# Reading the interface between a minibinder and a BrnT toxin

The starting design is a 65-residue minibinder with two helices, set against a BrnT family toxin from Sphingomonadaceae. Every structure and binding effect here is computed, not measured.

Target: MVMSVESIGAASERVMTALVSGLALEFGREVGEALAQRFLDAEEADFHWDARVSERWLGTYDAADDDAIELDRVAIFGRFDGEWFVAVCIVDGDGCPHGLMGRRTFRSERAARRAYADAR

Starting design: SEEEERIEKIAKILKIFIKDFQIELEILKELQKKEGDEDEELKALIEFKERIISFFERQLDKLLN

Co-folded model of the target and the binder:
Amino acid sequence: MVMSVESIGAASERVMTALVSGLALEFGREVGEALAQRFLDAEEADFHWDARVSERWLGTYDAADDDAIELDRVAIFGRFDGEWFVAVCIVDGDGCPHGLMGRRTFRSERAARRAYADAR
Amino acid sequence: SEEEERIEKIAKILKIFIKDFQIELEILKELQKKEGDEDEELKALIEFKERIISFFERQLDKLLN
């Protein structure tokens, strides 16, 4: 047993560990860690996107590179891991989340709904 | 199950990453056509993107068998 009795040997954790360590092995510490972090950020975005109760389209996302991928900024409000949250999700035309920005958590739904109304 | 849902999510994200890097690669290859293939820095960047795509494709293949 390491630090937790429940997470040793979980198939999904073994897959994530292999992916993260494989990136470090293949691309080195700096590049490999950056790629791993982008993957972890995308997973976090997807968890919150799946947990959204409400969403509000804010406009197109102006990435620094004018690439061919069309992305939108979508304000989301929901409940995740026992807390109310508000964030702006970066979503492609297929409804797939790519990133999460400005995440804030709240103990009360009322506070979260006020922040959601103001999200830009 | 929760484990199965996370595995499916990992596969979904792998597919998104592969697609996004393939789009980036295509943009770079089109630039190479326009600017000529003498730019060694552009060539190295293209090869780097190809390595990234290959890595994620191998991970997806392992996951889906």

On the binder's first helix, Arg6, Lys9 and Lys12 pair with acidic target residues, while Ile10, Ile13 and Phe17 gather around target Phe39. On its second helix, Phe48, Ile52 and Phe55 meet a hydrophobic patch around target Phe27.

Each mutant is compared with the working design, the best so far, which begins as this sequence.

## The two helical faces

Problem: State whether K9W with I23M is favourable or unfavourable for binding.

Solution: Strongly unfavourable, the prediction says. Binder Lys9 forms salt bridges with target Asp46 and Asp50. Tryptophan keeps the contact with target Phe47 but cannot pair with those acids, a likely cost that Met23 settling against target Ile69 does not offset.

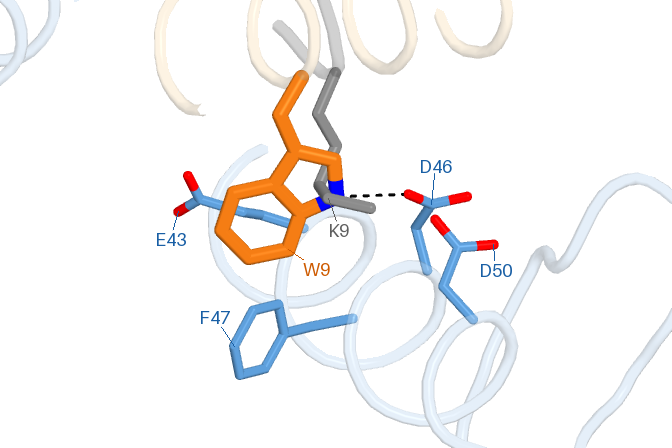
K9W beside target Glu43, Asp46, Phe47 and Asp50, with the old side chain gray, the new one orange and target residues blue. Throughout, dashed lines are the polar contacts of just the one model drawn; the text follows the consensus of the predictions, so the two can differ.

Problem: Is the combination I16L, F55V and R58P harmful or helpful?

Solution: Very harmful, apparently, with no reliable bound structure predicted. Originally, binder Ile16 touches target Cys96, Phe55 covers target Gly22, Leu23, Glu26 and Phe27, and Arg58 pairs with that glutamate. Valine offers less surface and proline tends to break helices, so either could contribute.

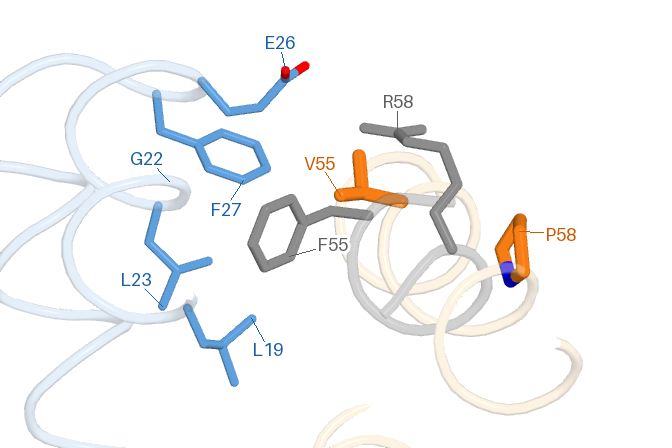
F55V and R58P near target Leu19, Gly22, Leu23, Glu26 and Phe27.

Problem: True or false: I16K, F17H and I27P would cost the binder some of its binding.

Solution: True; the predicted loss is large, and the binder cannot be placed with confidence. Histidine is a more polar replacement for Phe17, which lies against target Arg38, Phe39 and Ala42. Lysine adds charge where Ile16 meets target Cys96. Ile27 only grazes target Ala68, but proline there may disturb the helix.

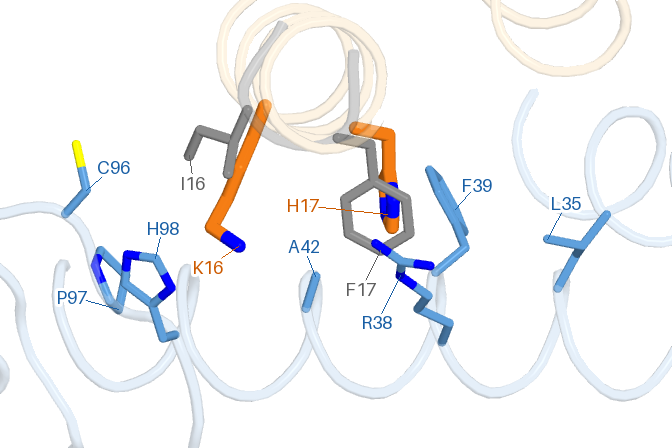
F17H and I16K near target Arg38, Phe39, Ala42 and Cys96.

Problem: Assess whether K12V, I13K and R51H damage binding.

Solution: They do in the model, and the binder shifts. Val12 trades a salt bridge with target Asp46 for contact with target His98. Binder Ile13 spans target Phe39, Ala42 and Glu43, whereas lysine keeps only Glu43, suggesting that charge suits this spot poorly. His51 stays with target Glu26 and Phe27, but binder Arg6 loses its salt bridges.

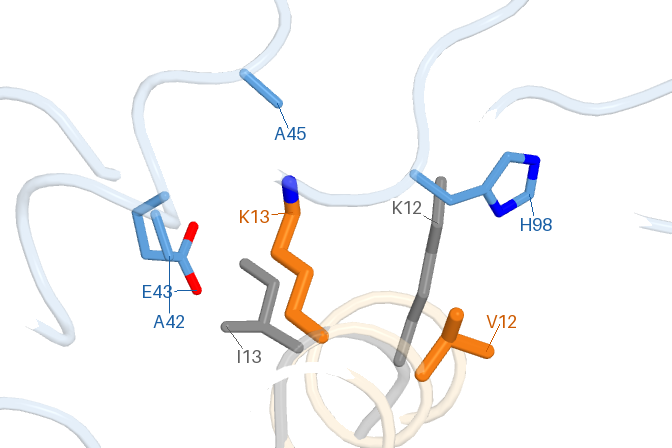
I13K and K12V near target Ala42, Glu43 and His98, with the old binder laid onto the new pose.

Problem: Does the I13M, R51E mutant enhance binding?

Solution: No, it sharply reduces predicted binding. Met13 keeps isoleucine's partners, though binder Ile10 loses target Phe39. Glu51 gives up arginine's hydrogen bond to the backbone of target Glu26 and brings negative charge toward that acid. The contacts alone hardly explain so large a drop.

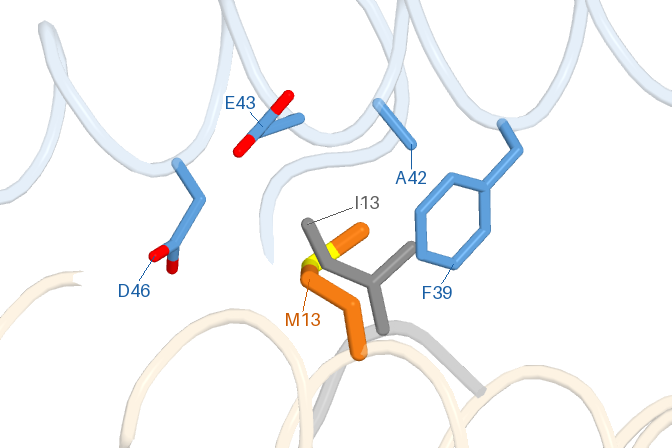
I13M beside target Phe39, Ala42, Glu43 and Asp46.

Problem: Would you expect F55Y, Q59W and L63T to destabilise the complex?

Solution: Yes, the complex is likely destabilised. Tyr55 adds a hydrogen bond to the backbone of target Leu23, and Trp59 covers target Val15 and Leu19, which glutamine hardly reaches. However, Thr63 loses leucine's contact with target Val15, and binder Glu3 loses its hydrogen bonds to target Ser12. Local gains can come with distant losses.

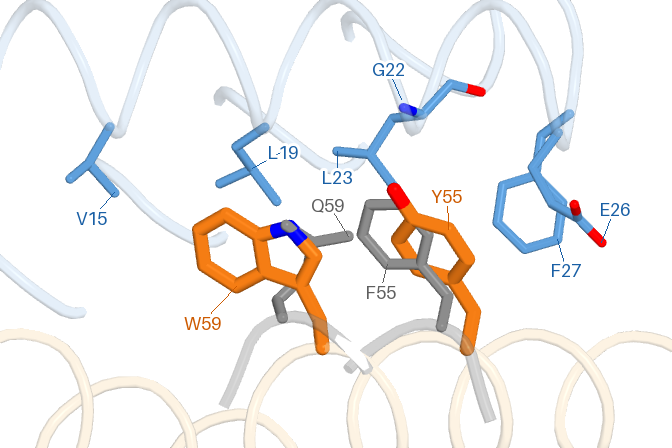
F55Y and Q59W against target Val15, Leu19, Leu23 and Phe27.

## Around target Phe39 and Asp46

Problem: State whether L14A with Q22K is favourable or unfavourable for binding.

Solution: Favourable, as modelled, and this mutant becomes the working design. Ala14 only brushes target Phe39, which leucine rests against, and position 22 has no lasting target contact before or after. Elsewhere, binder Phe56 reaches target Leu19 and binder Lys19 pairs with target Asp92. The smaller side chain may let the helices settle differently, though neither edit is tested alone.

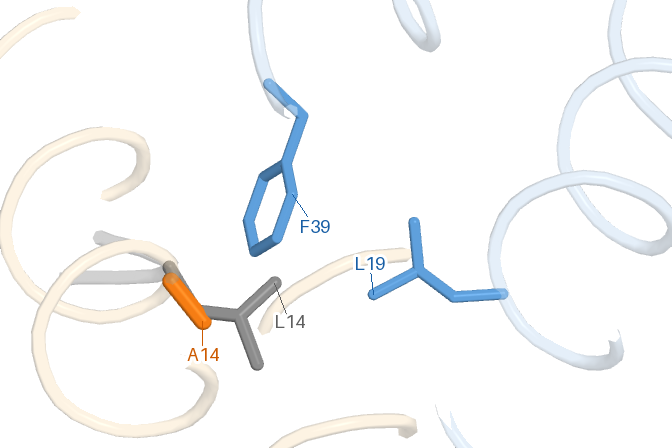
L14A near target Leu19 and Phe39.

Problem: Is the combination K9E, K19R and I52V harmful or helpful?

Solution: Harmful, apparently. Glu9 replaces salt bridges to target Asp46 and Asp50 with like-charge repulsion, a plausible cause of the predicted loss. Arg19 preserves the pairing with target Asp92 and Asp94, while the shorter Val52 keeps target Phe27 but loses target Leu35.

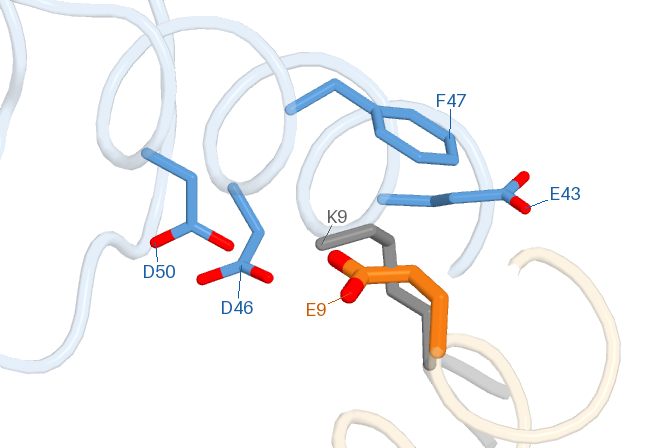
K9E facing target Glu43, Asp46, Phe47 and Asp50.

Problem: True or false: K9R, I16N and Q59F would cost the binder some of its binding.

Solution: False; it gains predicted binding, and all three edits join the working design. Arg9 keeps lysine's salt bridges and adds a hydrogen bond to the backbone of target Asp46. Asn16 still touches target Cys96, and Phe59 covers target Val15 and Leu19 where glutamine offers little. Both charge pairing and hydrophobic cover may contribute.

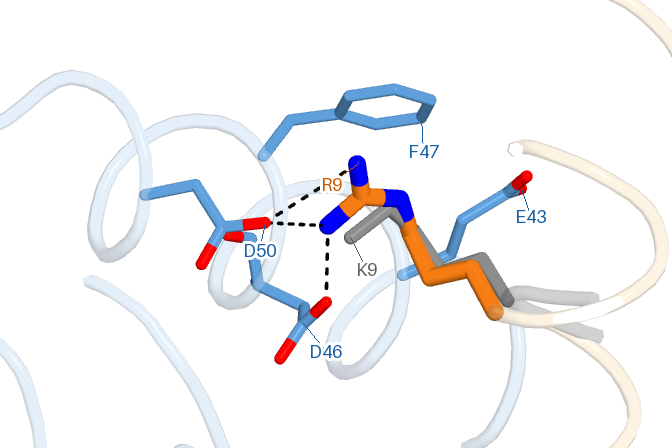
K9R facing target Glu43, Asp46, Phe47 and Asp50.

## The helix ends and the central contacts

Problem: Assess whether R6K, F55Y and F59D damage binding.

Solution: They do; predicted binding suffers badly. Binder Arg6 touches target Ser12 and pairs with target Glu13 and Glu43, but the shorter lysine holds none of them. Asp59 abandons target Val15 and Leu19, hydrophobic partners ill suited to a charge. Tyr55 again bonds to the backbone of target Leu23, but loses Leu19.

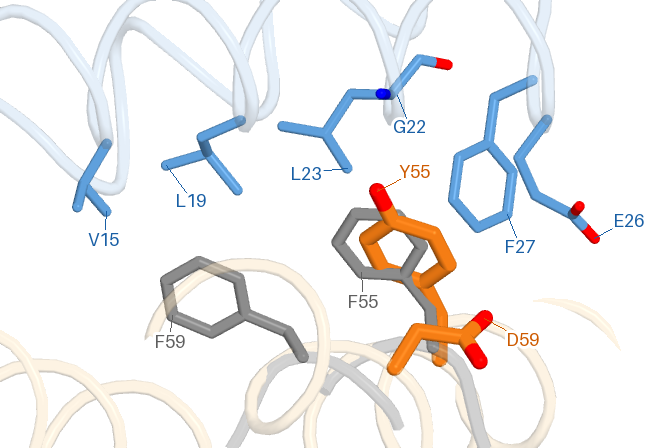
F55Y and F59D near target Val15, Leu19, Leu23 and Phe27.

Problem: Does the E3G, R51N mutant enhance binding?

Solution: No, predicted binding is essentially unaltered, and the working design stays. Gly3 loses the hydrogen bonds to target Ser12. Asn51 loses the bond to the backbone of target Glu26 while still touching Phe27. These bonds appear dispensable, perhaps because water can replace them.

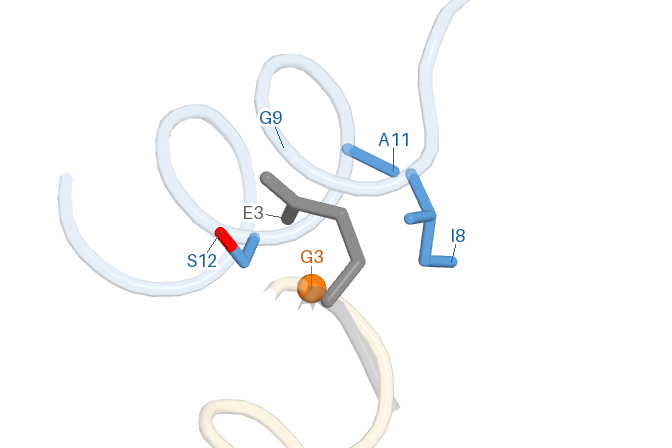
E3G near target Ile8, Gly9, Ala11 and Ser12.

Problem: Would you expect I13N, N16Q and F48Y to destabilise the complex?

Solution: Yes, a less stable complex is predicted. Polar Asn13 retains target Phe39 but loses Ala42 and Glu43. Gln16 keeps target Cys96, and Tyr48 keeps target Phe27 and Val31. Poorer packing at position 13 is the natural suspect, although binder Lys19 also loses target Asp92.

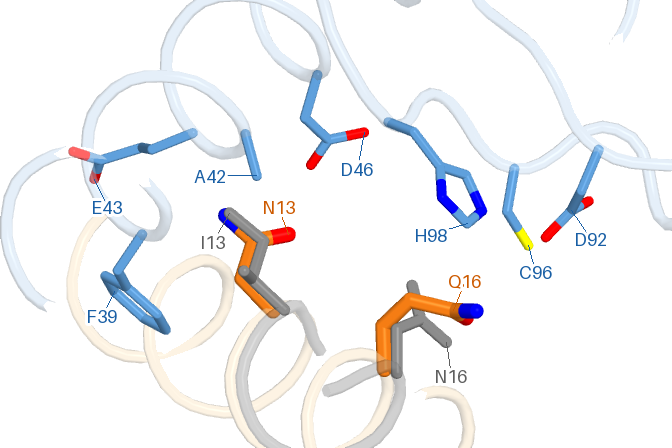
I13N and N16Q near target Phe39, Ala42, Glu43 and Cys96.

Problem: State whether R6K, R51Y and F59L together are favourable or unfavourable for binding.

Solution: Highly unfavourable in the model, with the binder shifting position. Lys6 touches target Ser12 but again lacks arginine's salt bridges, so charge alone seems insufficient. Leu59 leaves target Val15 and scarcely reaches Leu19. Tyr51 remains with target Glu26 and Phe27.

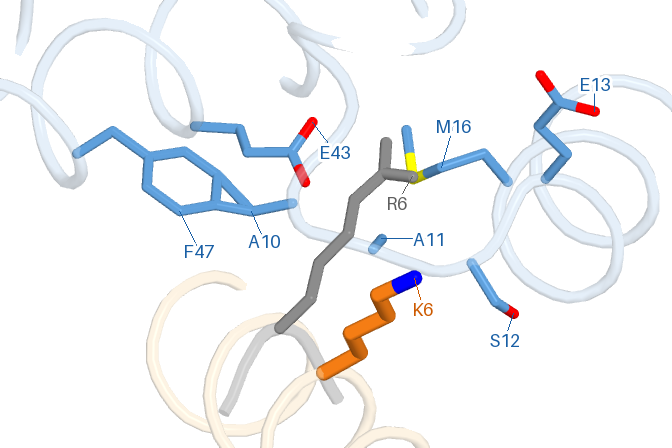
R6K near target Ser12, Glu13 and Glu43.

Problem: Is the combination R6L, F17H and D20N harmful or helpful?

Solution: Harmful, by the prediction. Leu6 finds target Phe47 but cannot pair with target Glu13 or Glu43, and binder Glu3 and Ile7 let go of target Ser12. His17 keeps target Phe39 but loses Arg38. Asn20 preserves contact with target Ile69 and His98 and removes a like charge near Asp92, evidently without compensating.

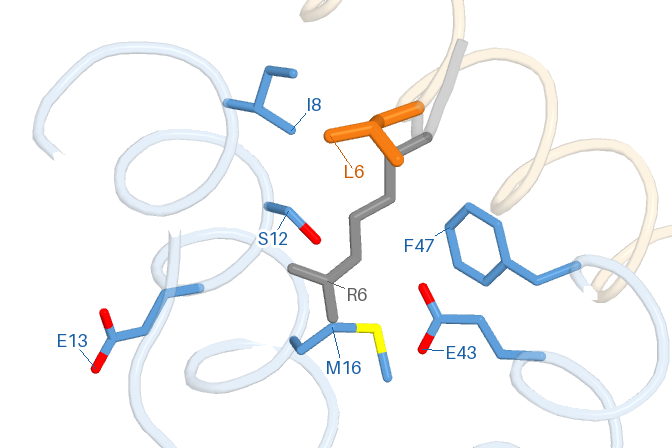
R6L near target Ser12, Glu13, Glu43 and Phe47.

## The rim and the target's loops

Problem: True or false: E3D and D20E would cost the binder some of its binding.

Solution: False; predicted binding is retained, with no change of working design. Asp3 keeps hydrogen bonding to target Ser12 and adds the backbone of Ala11. Glu20 rests on target His98 instead of hydrogen bonding to it, and remains near Asp92. Binder Arg6 loses target Glu13 and binder Lys19 loses target Asp92, so gains and losses may cancel.

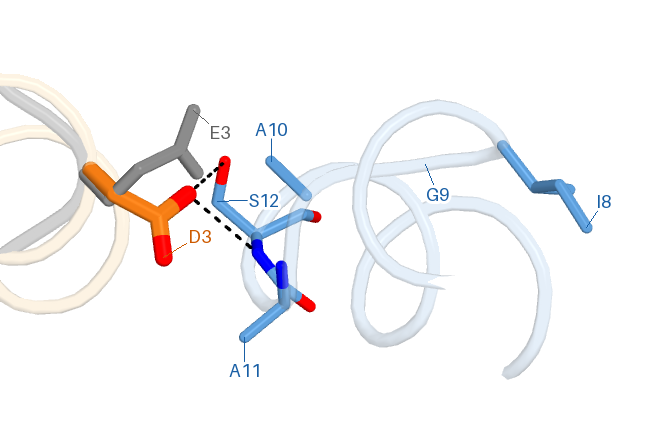
E3D beside target Gly9, Ala10, Ala11 and Ser12.

Problem: Assess whether D20S, F48Y and R51L damage binding.

Solution: They don't; modelled binding is stable, and the working design stands. Ser20 largely withdraws from target Ile69 and His98, while binder Asn16 picks up the hydrogen bond to that histidine. Tyr48 keeps target Val31 but loses Phe27, which Leu51 still touches despite losing arginine's hydrogen bond. These positions look tolerant.

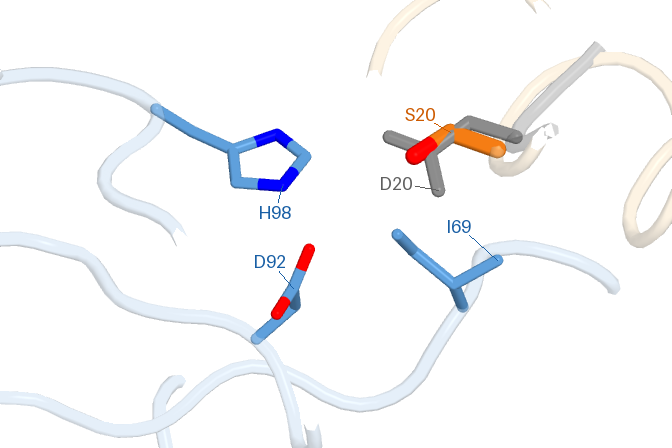
D20S near target Ile69, Asp92 and His98.

Problem: Does the D20V, F59Y mutant enhance binding?

Solution: No, predicted binding is about the same, so neither edit is kept. Val20 retains target Ile69, and binder Asn16 again takes over the bond to target His98. Tyr59 stays on target Leu19 and swaps packing against Val15 for a hydrogen bond to its backbone. Either ring seems to serve.

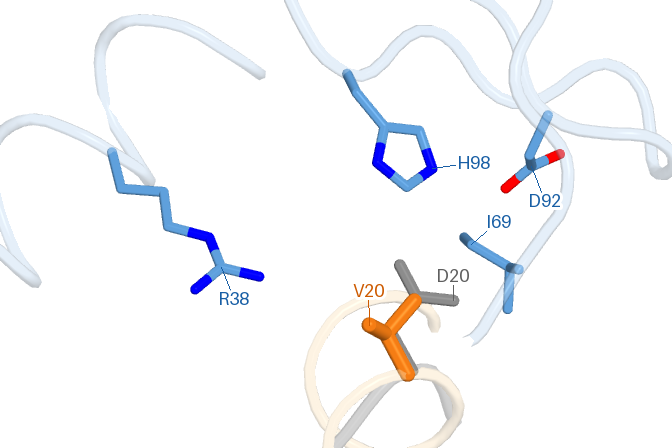
D20V near target Arg38, Ile69, Asp92 and His98.

## The acidic and hydrophobic patches

Problem: Would you expect E3L and R9G to destabilise the complex?

Solution: Yes, the complex is likely weakened. Gly9 gives up all of arginine's contacts with target Asp46, Phe47 and Asp50, and glycine also favours helices poorly. Leu3 loses the bonds to target Ser12, but since the earlier Gly3 mutant tolerates that, position 9 is the likelier cause.

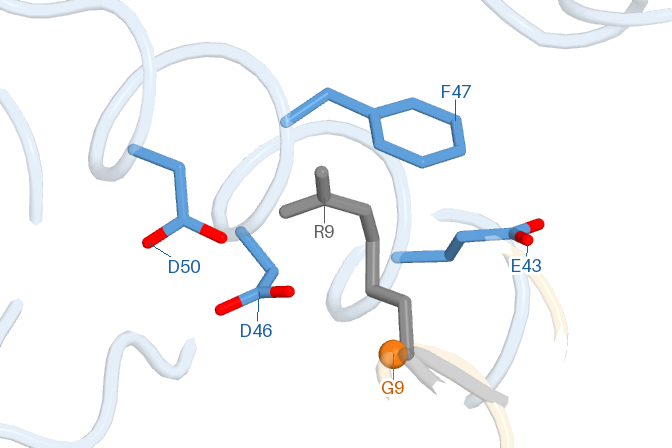
R9G facing target Glu43, Asp46, Phe47 and Asp50.

Problem: State whether I13V, F17M and F55K together are favourable or unfavourable for binding.

Solution: Severely unfavourable, as computed, with no trustworthy complex emerging. Valine shortens binder Ile13 and methionine removes the ring of binder Phe17, both partners of target Phe39. Lysine introduces charge where Phe55 covers target Leu19, Leu23 and Phe27. Both hydrophobic patches may suffer at once.

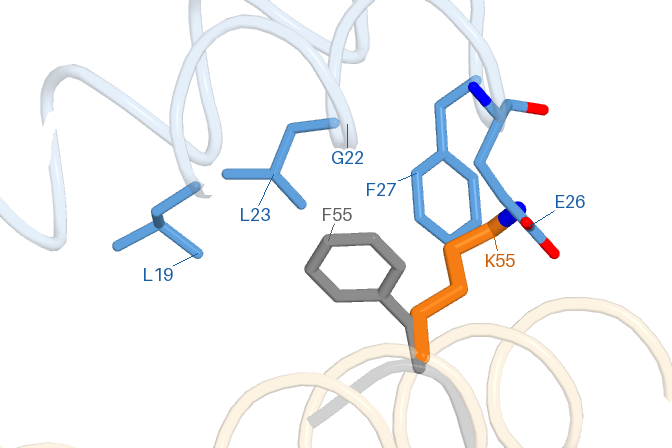
F55K near target Leu19, Leu23, Glu26 and Phe27, with the mutant laid onto the earlier design's pose.

## The whole interface

The best design carries K9R, L14A, I16N, Q22K and Q59F. Its interface is modelled with confidence, and its predicted binding is far better than the starting design's.

Final design: SEEEERIERIAKIAKNFIKDFKIELEILKELQKKEGDEDEELKALIEFKERIISFFERFLDKLLN

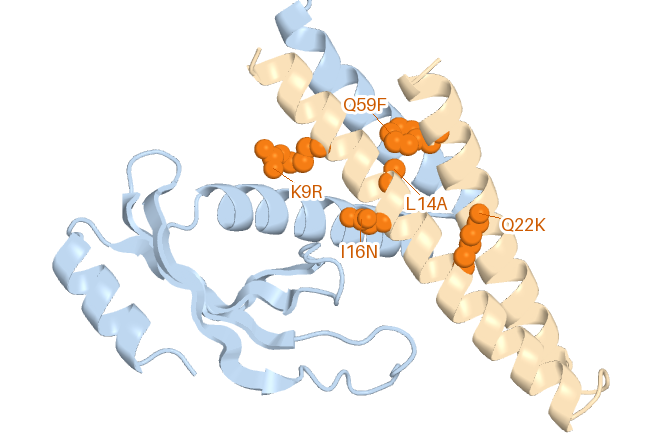
The final complex, with the target pale blue, the binder pale orange and side chains that differ from the start as orange spheres.

The predictions favour positive charge facing the target's acids: arginine at binder position 6 for Glu13 and Glu43, and arginine or lysine at 9 for Asp46 and Asp50. They also favour hydrophobic cover, with binder Ile13 and Phe17 on target Phe39, Phe55 over target Leu23 and Phe27, and phenylalanine or tyrosine at 59 on target Leu19. A small residue fits at binder position 14, while 3, 20, 48 and 51 accept some variety.

Because the edits come in groups, individual roles remain inferences. Still, the predictions argue against replacing binder Arg6, Ile13, Phe17 or Phe55, even with similar residues, and against removing the positive charge at 9, putting an acid at 51 or 59, or placing proline within either helix.